Student: One arginine stands out at this site on SsaU, a secretion system apparatus protein from Salmonella enterica, because both chains of the starting antibody Fv reach it.

The target sequence is: MKTRRREMQSEIQSGSLAQSVKQSVAVVRNPTHIAVCLGYHPTDMPIPRVLEKGSDAQANYIVNIAERNCIPVVENVDLARSLFFEVERGR

The starting design is: VH: QVQLEQSGAEVKKPGSSVKVSCKASGPNFDKFGISWVRQAPGQGLEWMGRIKLSDGTTNYAQKFQGRVTFTADKSTATSYMELRSLKSEDTAVYYCARSMSTVSAGDIGVWGLGTTVTVSS VL: DIVMTQSPLSLPVIPGEPASISCRSSQSLLYDGGPPFLDWYLQKPGQSPQLLIYLVSFRESGVPDRFSGSGSGTDFTLTISRVEAEDVGVYYCLQGNLNPPATFGGGTKLEIK

The predicted pose of the binder on its target:
């Protein structure tokens, strides 16, 4: 938990998290708690993957970047929880 | 490009109410929040609150809680700010402005030209 | 409510020189795991405010790269690397949380010496 938080802070400072969000086809969220970035491309990424995920302040950052870049943000509490807790980043 | 058109200037008496309109044009106008910010003559900016257009959720600054109401009409892309029980201290320019995100009161990327409200006896 | 205190109140500068504007919050802004909702706005004389910086350090589209934002916790800074005449106006920081409600700083007037 502490190590992942430091990794995310570094990714925010370097801009890599914002780029991952920009490459998402959708963000699935549980309002104010969870946000999960999904990647998919019929040729390059034919199976949907979790590109990034975050909770609390990280989730709000992900959603802000997504909304600024016109990436769909979908509220689905059960799906957001399933993806966040049961699917590893990169999968 | 999103643009915000505000209703014209108003002169009001103390104790009355004012309702300022803000019409949005452009793409995705209903995905984000409309913030209301005022500026008294010679003073700084004061955040009043915001309304999320997708579901009508409102957040009010504590100073205005109970005195202000935000509403929206999605069919006309228009939001409204009604301020009641006006006092001379409410004399200000009232801006509507669009937040570029629903999770924040900030990131206010598009601003109206302002509506001057003058409250005098 | 979170009080945002800007300094200086007035900032006379010589064109071509750097300028810095400080914004301090009365309590730590939430930054654990992400940048806080901290923005900078410029209000040029006779105009509506315009966004310069959002999320502490992200530059709004069309804003020159001589503007940069930094900071964390309670202390935030807007830096202009080389002030130009069109930069004149009043600068405001905003902490953009919904709860506690968003609050603006008091403003910093940038003037040409």
């Amino acid at each position: 938990m502490k190590t992942r938080r430091r990794e995310m802070q570094s990714e925010i400072q370097s801009g890599s998290l914002a780029q991952s969000v920009k490459q998402s086809v959708a963000v699935v969220r549980n309002p104010t708690h969870i946000a999960v970035c999904l990647g998919y491309h019929p040729t390059d990424m034919p199976i949907p993957r979790v590109l990034e995920k975050g909770s609390d302040a990280q989730a709000n950052y992900i959603v802000n970047i997504a909304e600024r870049n016109c990436i769909p943000v979908v509220e689905n509490v059960d799906l957001a929880r399933s993806l966040f807790f049961e699917v590893e980043r990169g999968r | 490009q999103v643009q915000l058109e505000q209703s014209g200037a108003e002169v009001k008496k103390p104790g009355s109410s004012v309702k300022v309109s803000c019409k949005a044009s452009g793409p995705n106008f209903d995905k984000f929040g409309i913030s209301w910010v005022r500026q008294a003559p010679g003073q700084g900016l004061e955040w009043m609150g915001r309304i999320k257009l997708s579901d009508g959720t409102t957040n009010y600054a504590q100073k205005f809680q109970g005195r202000v109401t935000f509403t929206a009409d999605k069919s006309t892309a228009t939001s409204y700010m009604e301020l009641r029980s006006l006092k001379s201290e409410d004399t200000a320019v009232y801006y509507c402005a669009r937040s570029m995100s629903t999770v924040s009161a900030g990131d206010i990327g598009v601003w109206g030209l302002g509506t001057t409200v003058t409250v005098s006896s | 409510d979170i009080v945002m205190t800007q300094s200086p109140l007035s900032l006379p500068v010589i064109p071509g020189e750097p300028a810095s504007i400080s914004c301090r919050s009365s309590q730590s802004l939430l930054y654990d795991g992400g940048p806080p909702f901290l923005d900078w706005y410029l209000q040029k004389p006779g105009q509506s405010p315009q966004l310069l910086i959002y999320l502490v350090s992200f530059r709004e589209s069309g804003v020159p790269d001589r503007f940069s934002g930094s900071g964390s916790g309670t202390d935030f800074t807007l830096t202009i690397s080389r002030v130009e005449a069109e930069d004149v106006g009043v600068y405001y920081c905003l902490q953009g949380n919904l709860n506690p409600p968003a609050t603006f700083g008091g403003g910093t007037k940038l003037e040409i010496k």

Tutor: That is target R68, on the mostly helical surface the antibody covers. All structures here are predicted, and each verdict on binding is computed from their interfaces, not measured. HC and LC mark the antibody's heavy and light chains, each numbered sequentially.

Student: The first trial makes LC D32->N, G33->I and F37->L in CDR-L1. D32 forms a salt bridge with target R5, G33 grazes target Q9, I12 and Q58, and F37 rests on target N60 and N64. What happens?

Tutor: The mutations are predicted to destabilize the complex, so the starting design remains the baseline. No reliable binding geometry emerges. Losing a charge pair and an aromatic surface may both contribute.

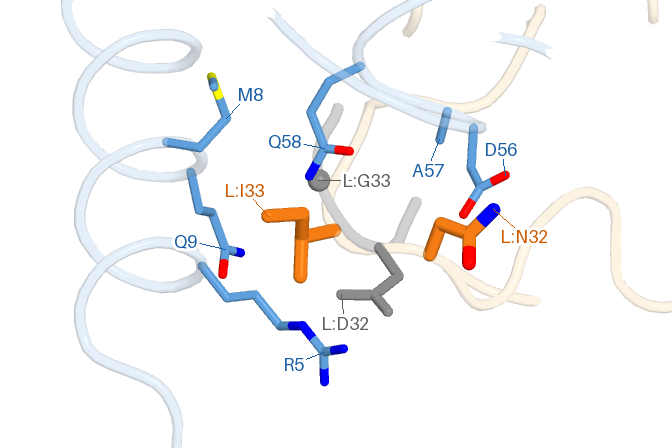
LC G33->I and D32->N near target R5, Q9 and Q58, with old side chains gray, new ones orange and target residues blue. Dashes in these pictures mark polar contacts in a single prediction; a bond that most other predictions lack is treated as absent in the text.

Student: Next are HC F32->W, HC D107->N and LC G33->P. HC F32 lies against target E67, while HC D107 hydrogen-bonds to target N64 and pairs with R68.

Tutor: This set is also predicted to destabilize the complex, and its contacts are uncertain. Asparagine can hydrogen-bond but lacks the charge that suits arginine, which is one possible cause.

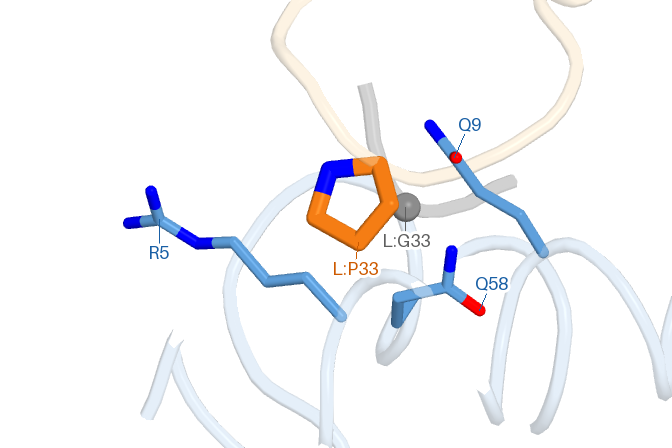
LC G33->P beside target R5, Q9 and Q58.

Student: What about LC Y54->D, L55->N and E60->N? Y54 leans on target R68, E60 forms a salt bridge with it, and L55 covers target Y61 and N64.

Tutor: Together they are predicted to destabilize the complex. The antibody cannot be placed reliably, perhaps because these short polar side chains give up both packing surface and an existing charge pair.

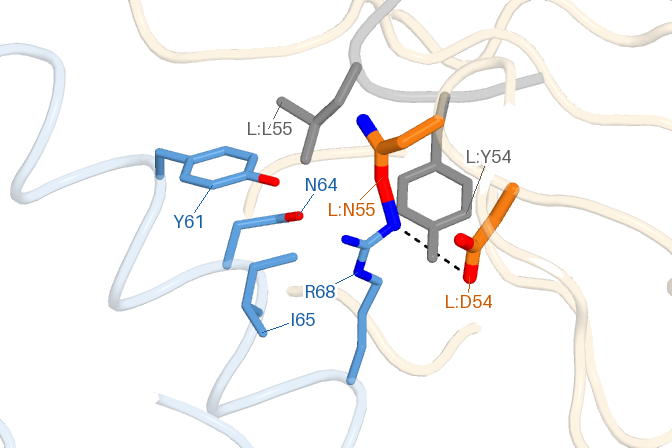
LC L55->N and Y54->D with target Y61, N64, I65 and R68.

Student: And HC S101->T alone? This CDR-H3 serine touches target N64 and hydrogen-bonds to E67.

Tutor: It is predicted to stabilize the complex and enters the baseline. Threonine makes the same contacts, so they don't explain the gain. Its branched side chain may steady the loop while keeping the hydroxyl.

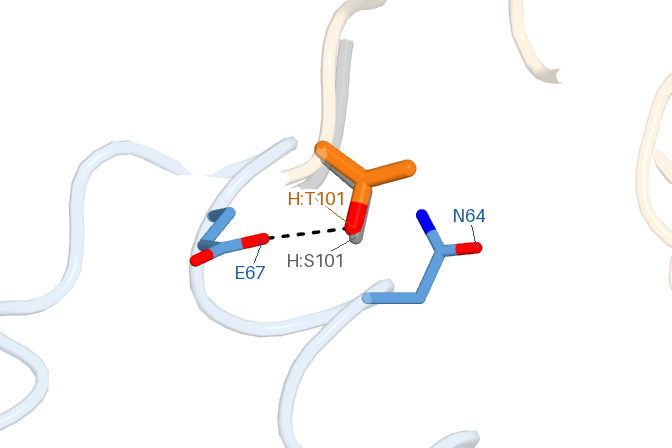
HC S101->T beside target N64 and E67.

Student: Then come HC V103->I, HC A105->S and LC Y31->D. The valine sits against target N60, V63 and N64, and the other two have no lasting contact.

Tutor: The trio is predicted to destabilize the complex strongly, leaving no dependable structure to explain why. Residues without contacts can still shape a loop, so the valine mutation need not be responsible.

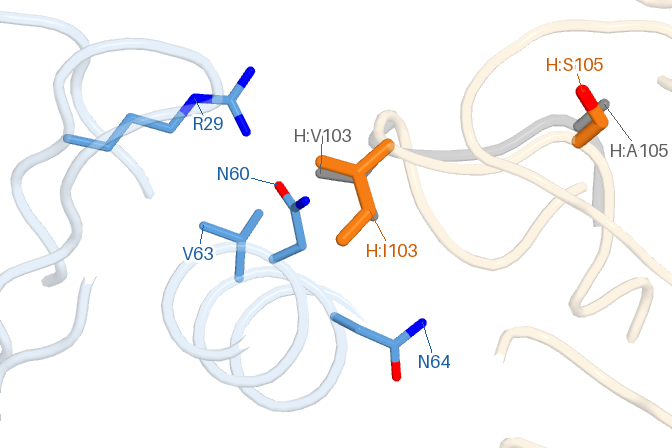
HC V103->I and A105->S near target R29, N60, V63 and N64.

Student: How do HC T101->V, LC D32->A and LC P35->K fare? The threonine bonds to target E67, the aspartate pairs with target R5 but lies near the like-charged D56, and the proline rests on target I12 and Y61.

Tutor: They are predicted to destabilize the complex greatly, and the arrangement is unresolved. Valine lacks the hydroxyl, alanine lacks the charge, and lysine brings charge to a largely nonpolar patch. Any of these could matter.

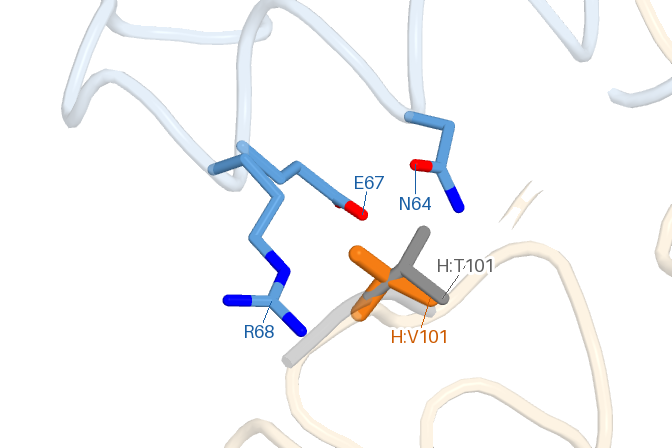
HC T101->V with target N64, E67 and R68.

Student: Now take HC F32->E, HC D107->F and LC G34->R. The HC residues meet target E67, N64 and R68, and the glycine skims target I12, A57 and Q58.

Tutor: These are predicted to destabilize the complex severely. With no trustworthy geometry, I can only infer that glutamate repels target E67, phenylalanine forfeits a salt bridge, or arginine crowds the glycine's space.

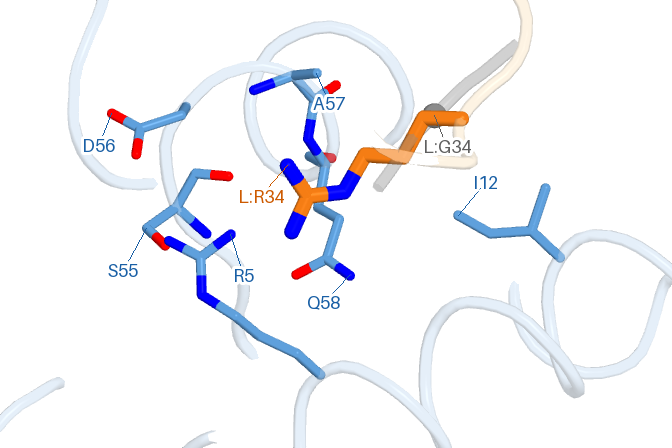
LC G34->R laid onto the baseline pose, near target I12, D56, A57 and Q58.

Student: What of HC M100->F, LC D32->Q and LC L55->R? The methionine lies along target R68, the aspartate pairs with target R5, and the leucine contacts target Y61 and N64.

Tutor: Again the mutations are predicted to destabilize the complex strongly, with no clear placement. Glutamine cannot keep the salt bridge, and a new arginine may be unwelcome in the neighborhood of target R68.

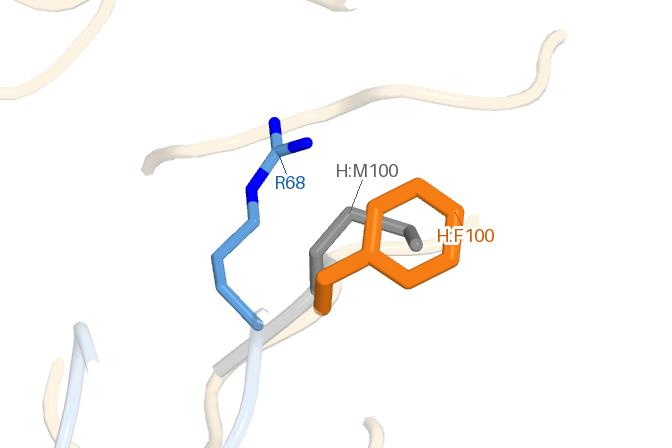
HC M100->F overlaid on the baseline pose beside target R68.

Student: Another trial combines HC V103->I with LC Y54->F and F58->N. The valine touches target N60, V63 and N64, the framework tyrosine target R68, and the phenylalanine target Y61 and I65.

Tutor: This combination is predicted to stabilize the complex and becomes the baseline. HC I103 contacts target N60 and V63, LC F54 reaches target I65 as well as R68, and LC N58 hydrogen-bonds to target Y61. Elsewhere, LC Y31 settles against target A57, and the LC G33 backbone bonds to target Q58.

The less polar ring may suit target I65, and the new hydrogen bonds may help, but no mutation is isolated. The same isoleucine belonged to an unfavorable set earlier, so a group's outcome cannot be assigned to each member.

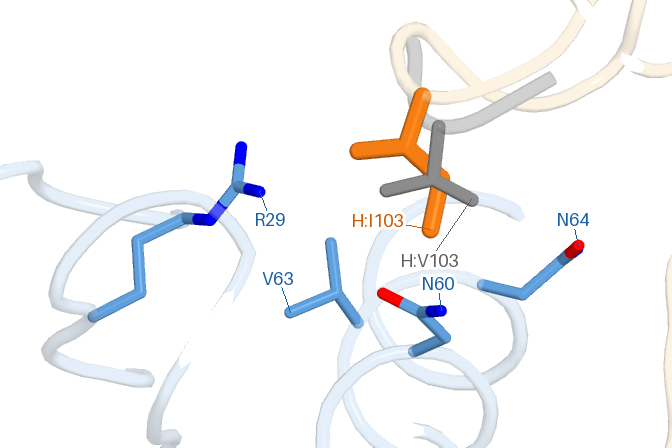
HC V103->I among target R29, N60, V63 and N64.

Student: What follows from HC N28->T, HC M100->Q and LC Y31->L? The old residues respectively brush target C70, lie along R68 and rest on A57.

Tutor: They are predicted to stabilize the complex, and all three join the baseline. HC Q100 still lies against target R68, and their backbones now share a hydrogen bond. LC L31 keeps the contact with target A57, HC T28 has no steady partner, and LC D32 is no longer close to target D56. The backbone bond and reduced repulsion suggest better-seated loops, though the credit cannot be divided.

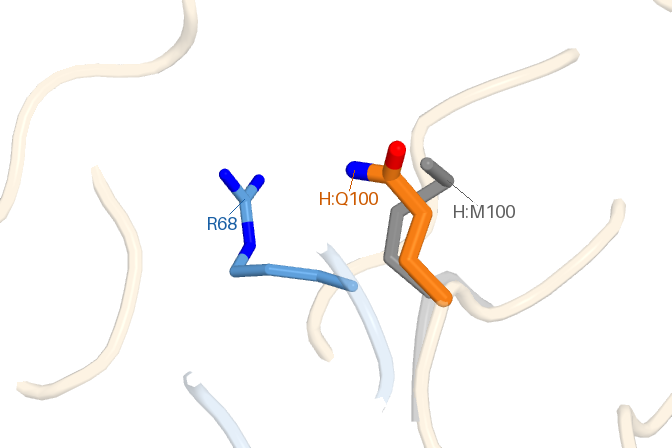
HC M100->Q beside target R68.

Student: Consider HC F29->Q, HC F32->I and LC G33->Y. HC F29 has no regular contact, HC F32 touches target E67, and the glycine's backbone bonds to target Q58.

Tutor: That variant is predicted to destabilize the complex. LC Y33 spreads over target S14, L17, A57, Q58 and Y61, and the antibody shifts. Other contacts form with target N64 and K2, but HC D107 loses its bond to target N64, LC L31 leaves target A57, and LC D32 loses a backbone bond to target R5. HC I32 makes no steady contact. The added packing apparently fails to repay what is displaced.

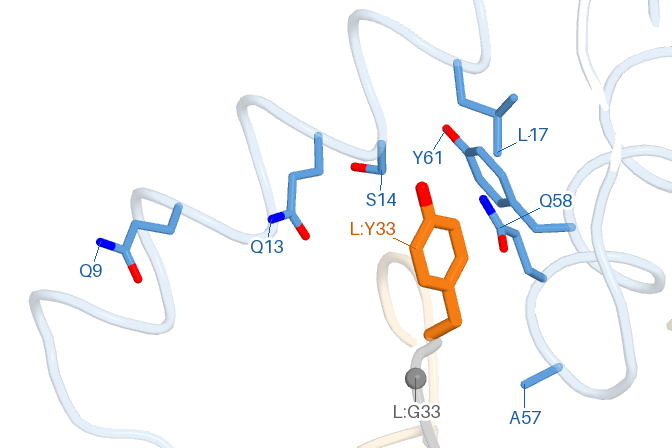
LC G33->Y with target S14, L17, A57, Q58 and Y61.

Student: What does HC T102->P do alone? The threonine lies against target E67 and hydrogen-bonds to it through both backbone and side chain.

Tutor: This single mutation is predicted to destabilize the complex greatly, and no convincing pose remains. Proline has neither a backbone NH nor a hydroxyl to offer the glutamate, and it may also distort CDR-H3.

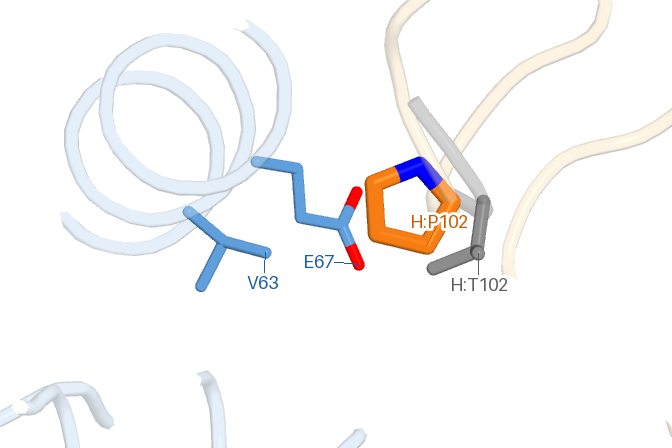
HC T102->P laid onto the baseline pose near target V63 and E67.

Student: And LC F37->L, F54->Y and E60->F? F37 contacts target N60, F54 covers target I65 and R68, and E60 pairs with that arginine.

Tutor: They are predicted to destabilize the complex sharply, with the new contacts unresolved. The lost salt bridge is a plausible cause, although the smaller leucine or the restored hydroxyl could contribute.

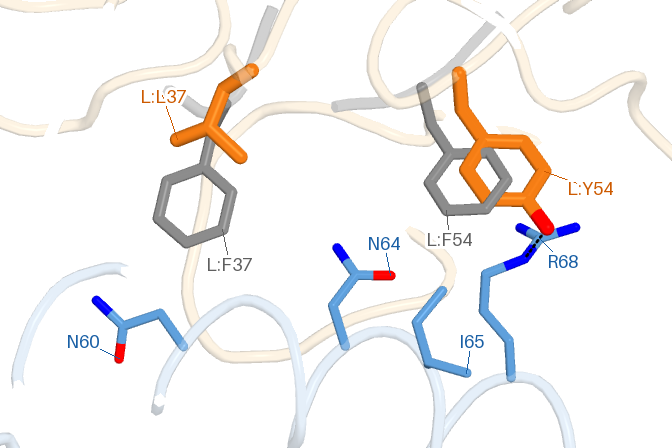
LC F54->Y and F37->L near target N60, N64, I65 and R68.

Student: How about HC T102->H, HC D107->W and LC N58->K? The threonine bonds to target E67, the aspartate to target N64 and R68, and the asparagine to target Y61.

Tutor: The set is predicted to destabilize the complex strongly. Its geometry is uncertain, but larger side chains probably cannot reproduce those short polar links.

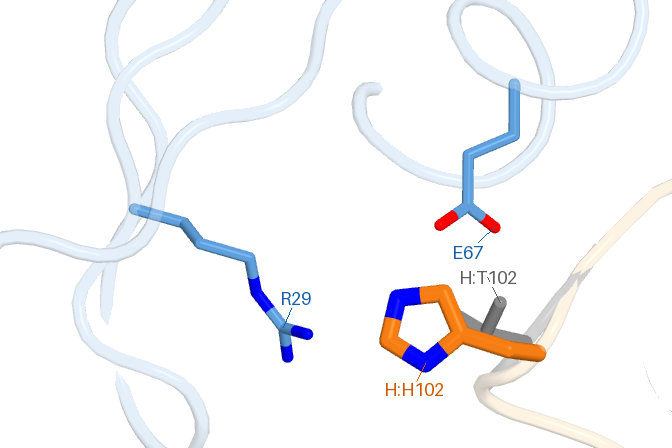
HC T102->H overlaid on the baseline pose by target R29 and E67.

Student: Then there are HC D107->N, LC L31->F and LC F37->M. The aspartate links target N64 and R68, the leucine touches target A57, and the phenylalanine meets target N60.

Tutor: These too are predicted to destabilize the complex greatly, without a reliable pose. Every trial replacing HC D107 or LC F37 fares worse, which suggests that both matter, though neither is ever changed alone.

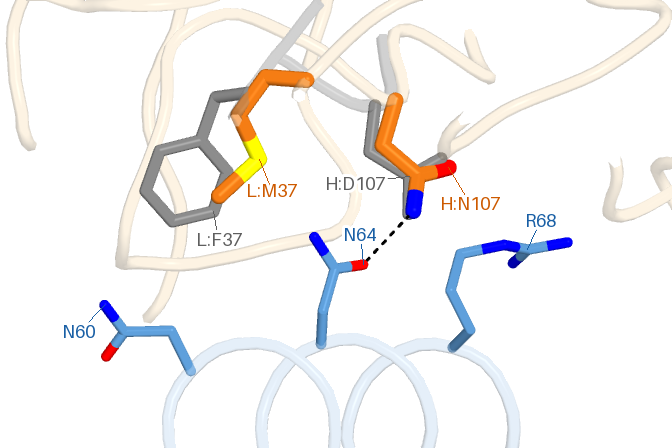
HC D107->N and LC F37->M with target N60, N64 and R68.

Student: Which design is best overall?

Tutor: It carries HC N28->T, M100->Q, S101->T and V103->I, with LC Y31->L, Y54->F and F58->N. Relative to the start, these are predicted to stabilize the complex greatly, although confidence in the modelled interface is moderate.

Its sequence is: VH: QVQLEQSGAEVKKPGSSVKVSCKASGPTFDKFGISWVRQAPGQGLEWMGRIKLSDGTTNYAQKFQGRVTFTADKSTATSYMELRSLKSEDTAVYYCARSQTTISAGDIGVWGLGTTVTVSS VL: DIVMTQSPLSLPVIPGEPASISCRSSQSLLLDGGPPFLDWYLQKPGQSPQLLIFLVSNRESGVPDRFSGSGSGTDFTLTISRVEAEDVGVYYCLQGNLNPPATFGGGTKLEIK

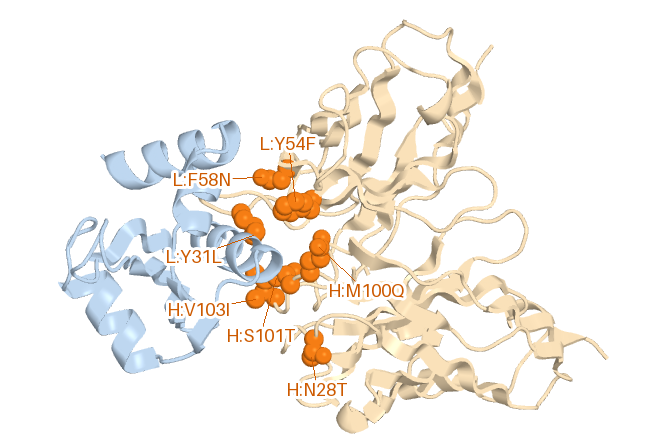
The whole final complex, with the target pale blue, the binder pale orange and side chains that differ from the start as orange spheres.

Student: So what does this target want from a binder?

Tutor: The predictions favor small hydroxyl-bearing residues facing target E67, with threonine at HC 101 and 102 each supported by a single mutation. Evidence from grouped mutations favors acids at HC 107 and LC 60 for target R68, and at LC 32 for target R5.

Around these, they favor nonpolar packing from HC F32 and I103 and from LC L31, P35, F37, F54 and L55. The best design also has HC Q100 along target R68, LC N58 bonding to target Y61, and a compact glycine at LC 33. They argue against proline at HC 102 and, less directly, against removing the acids, putting charges at the packing positions, or adding bulk where small residues make hydrogen bonds.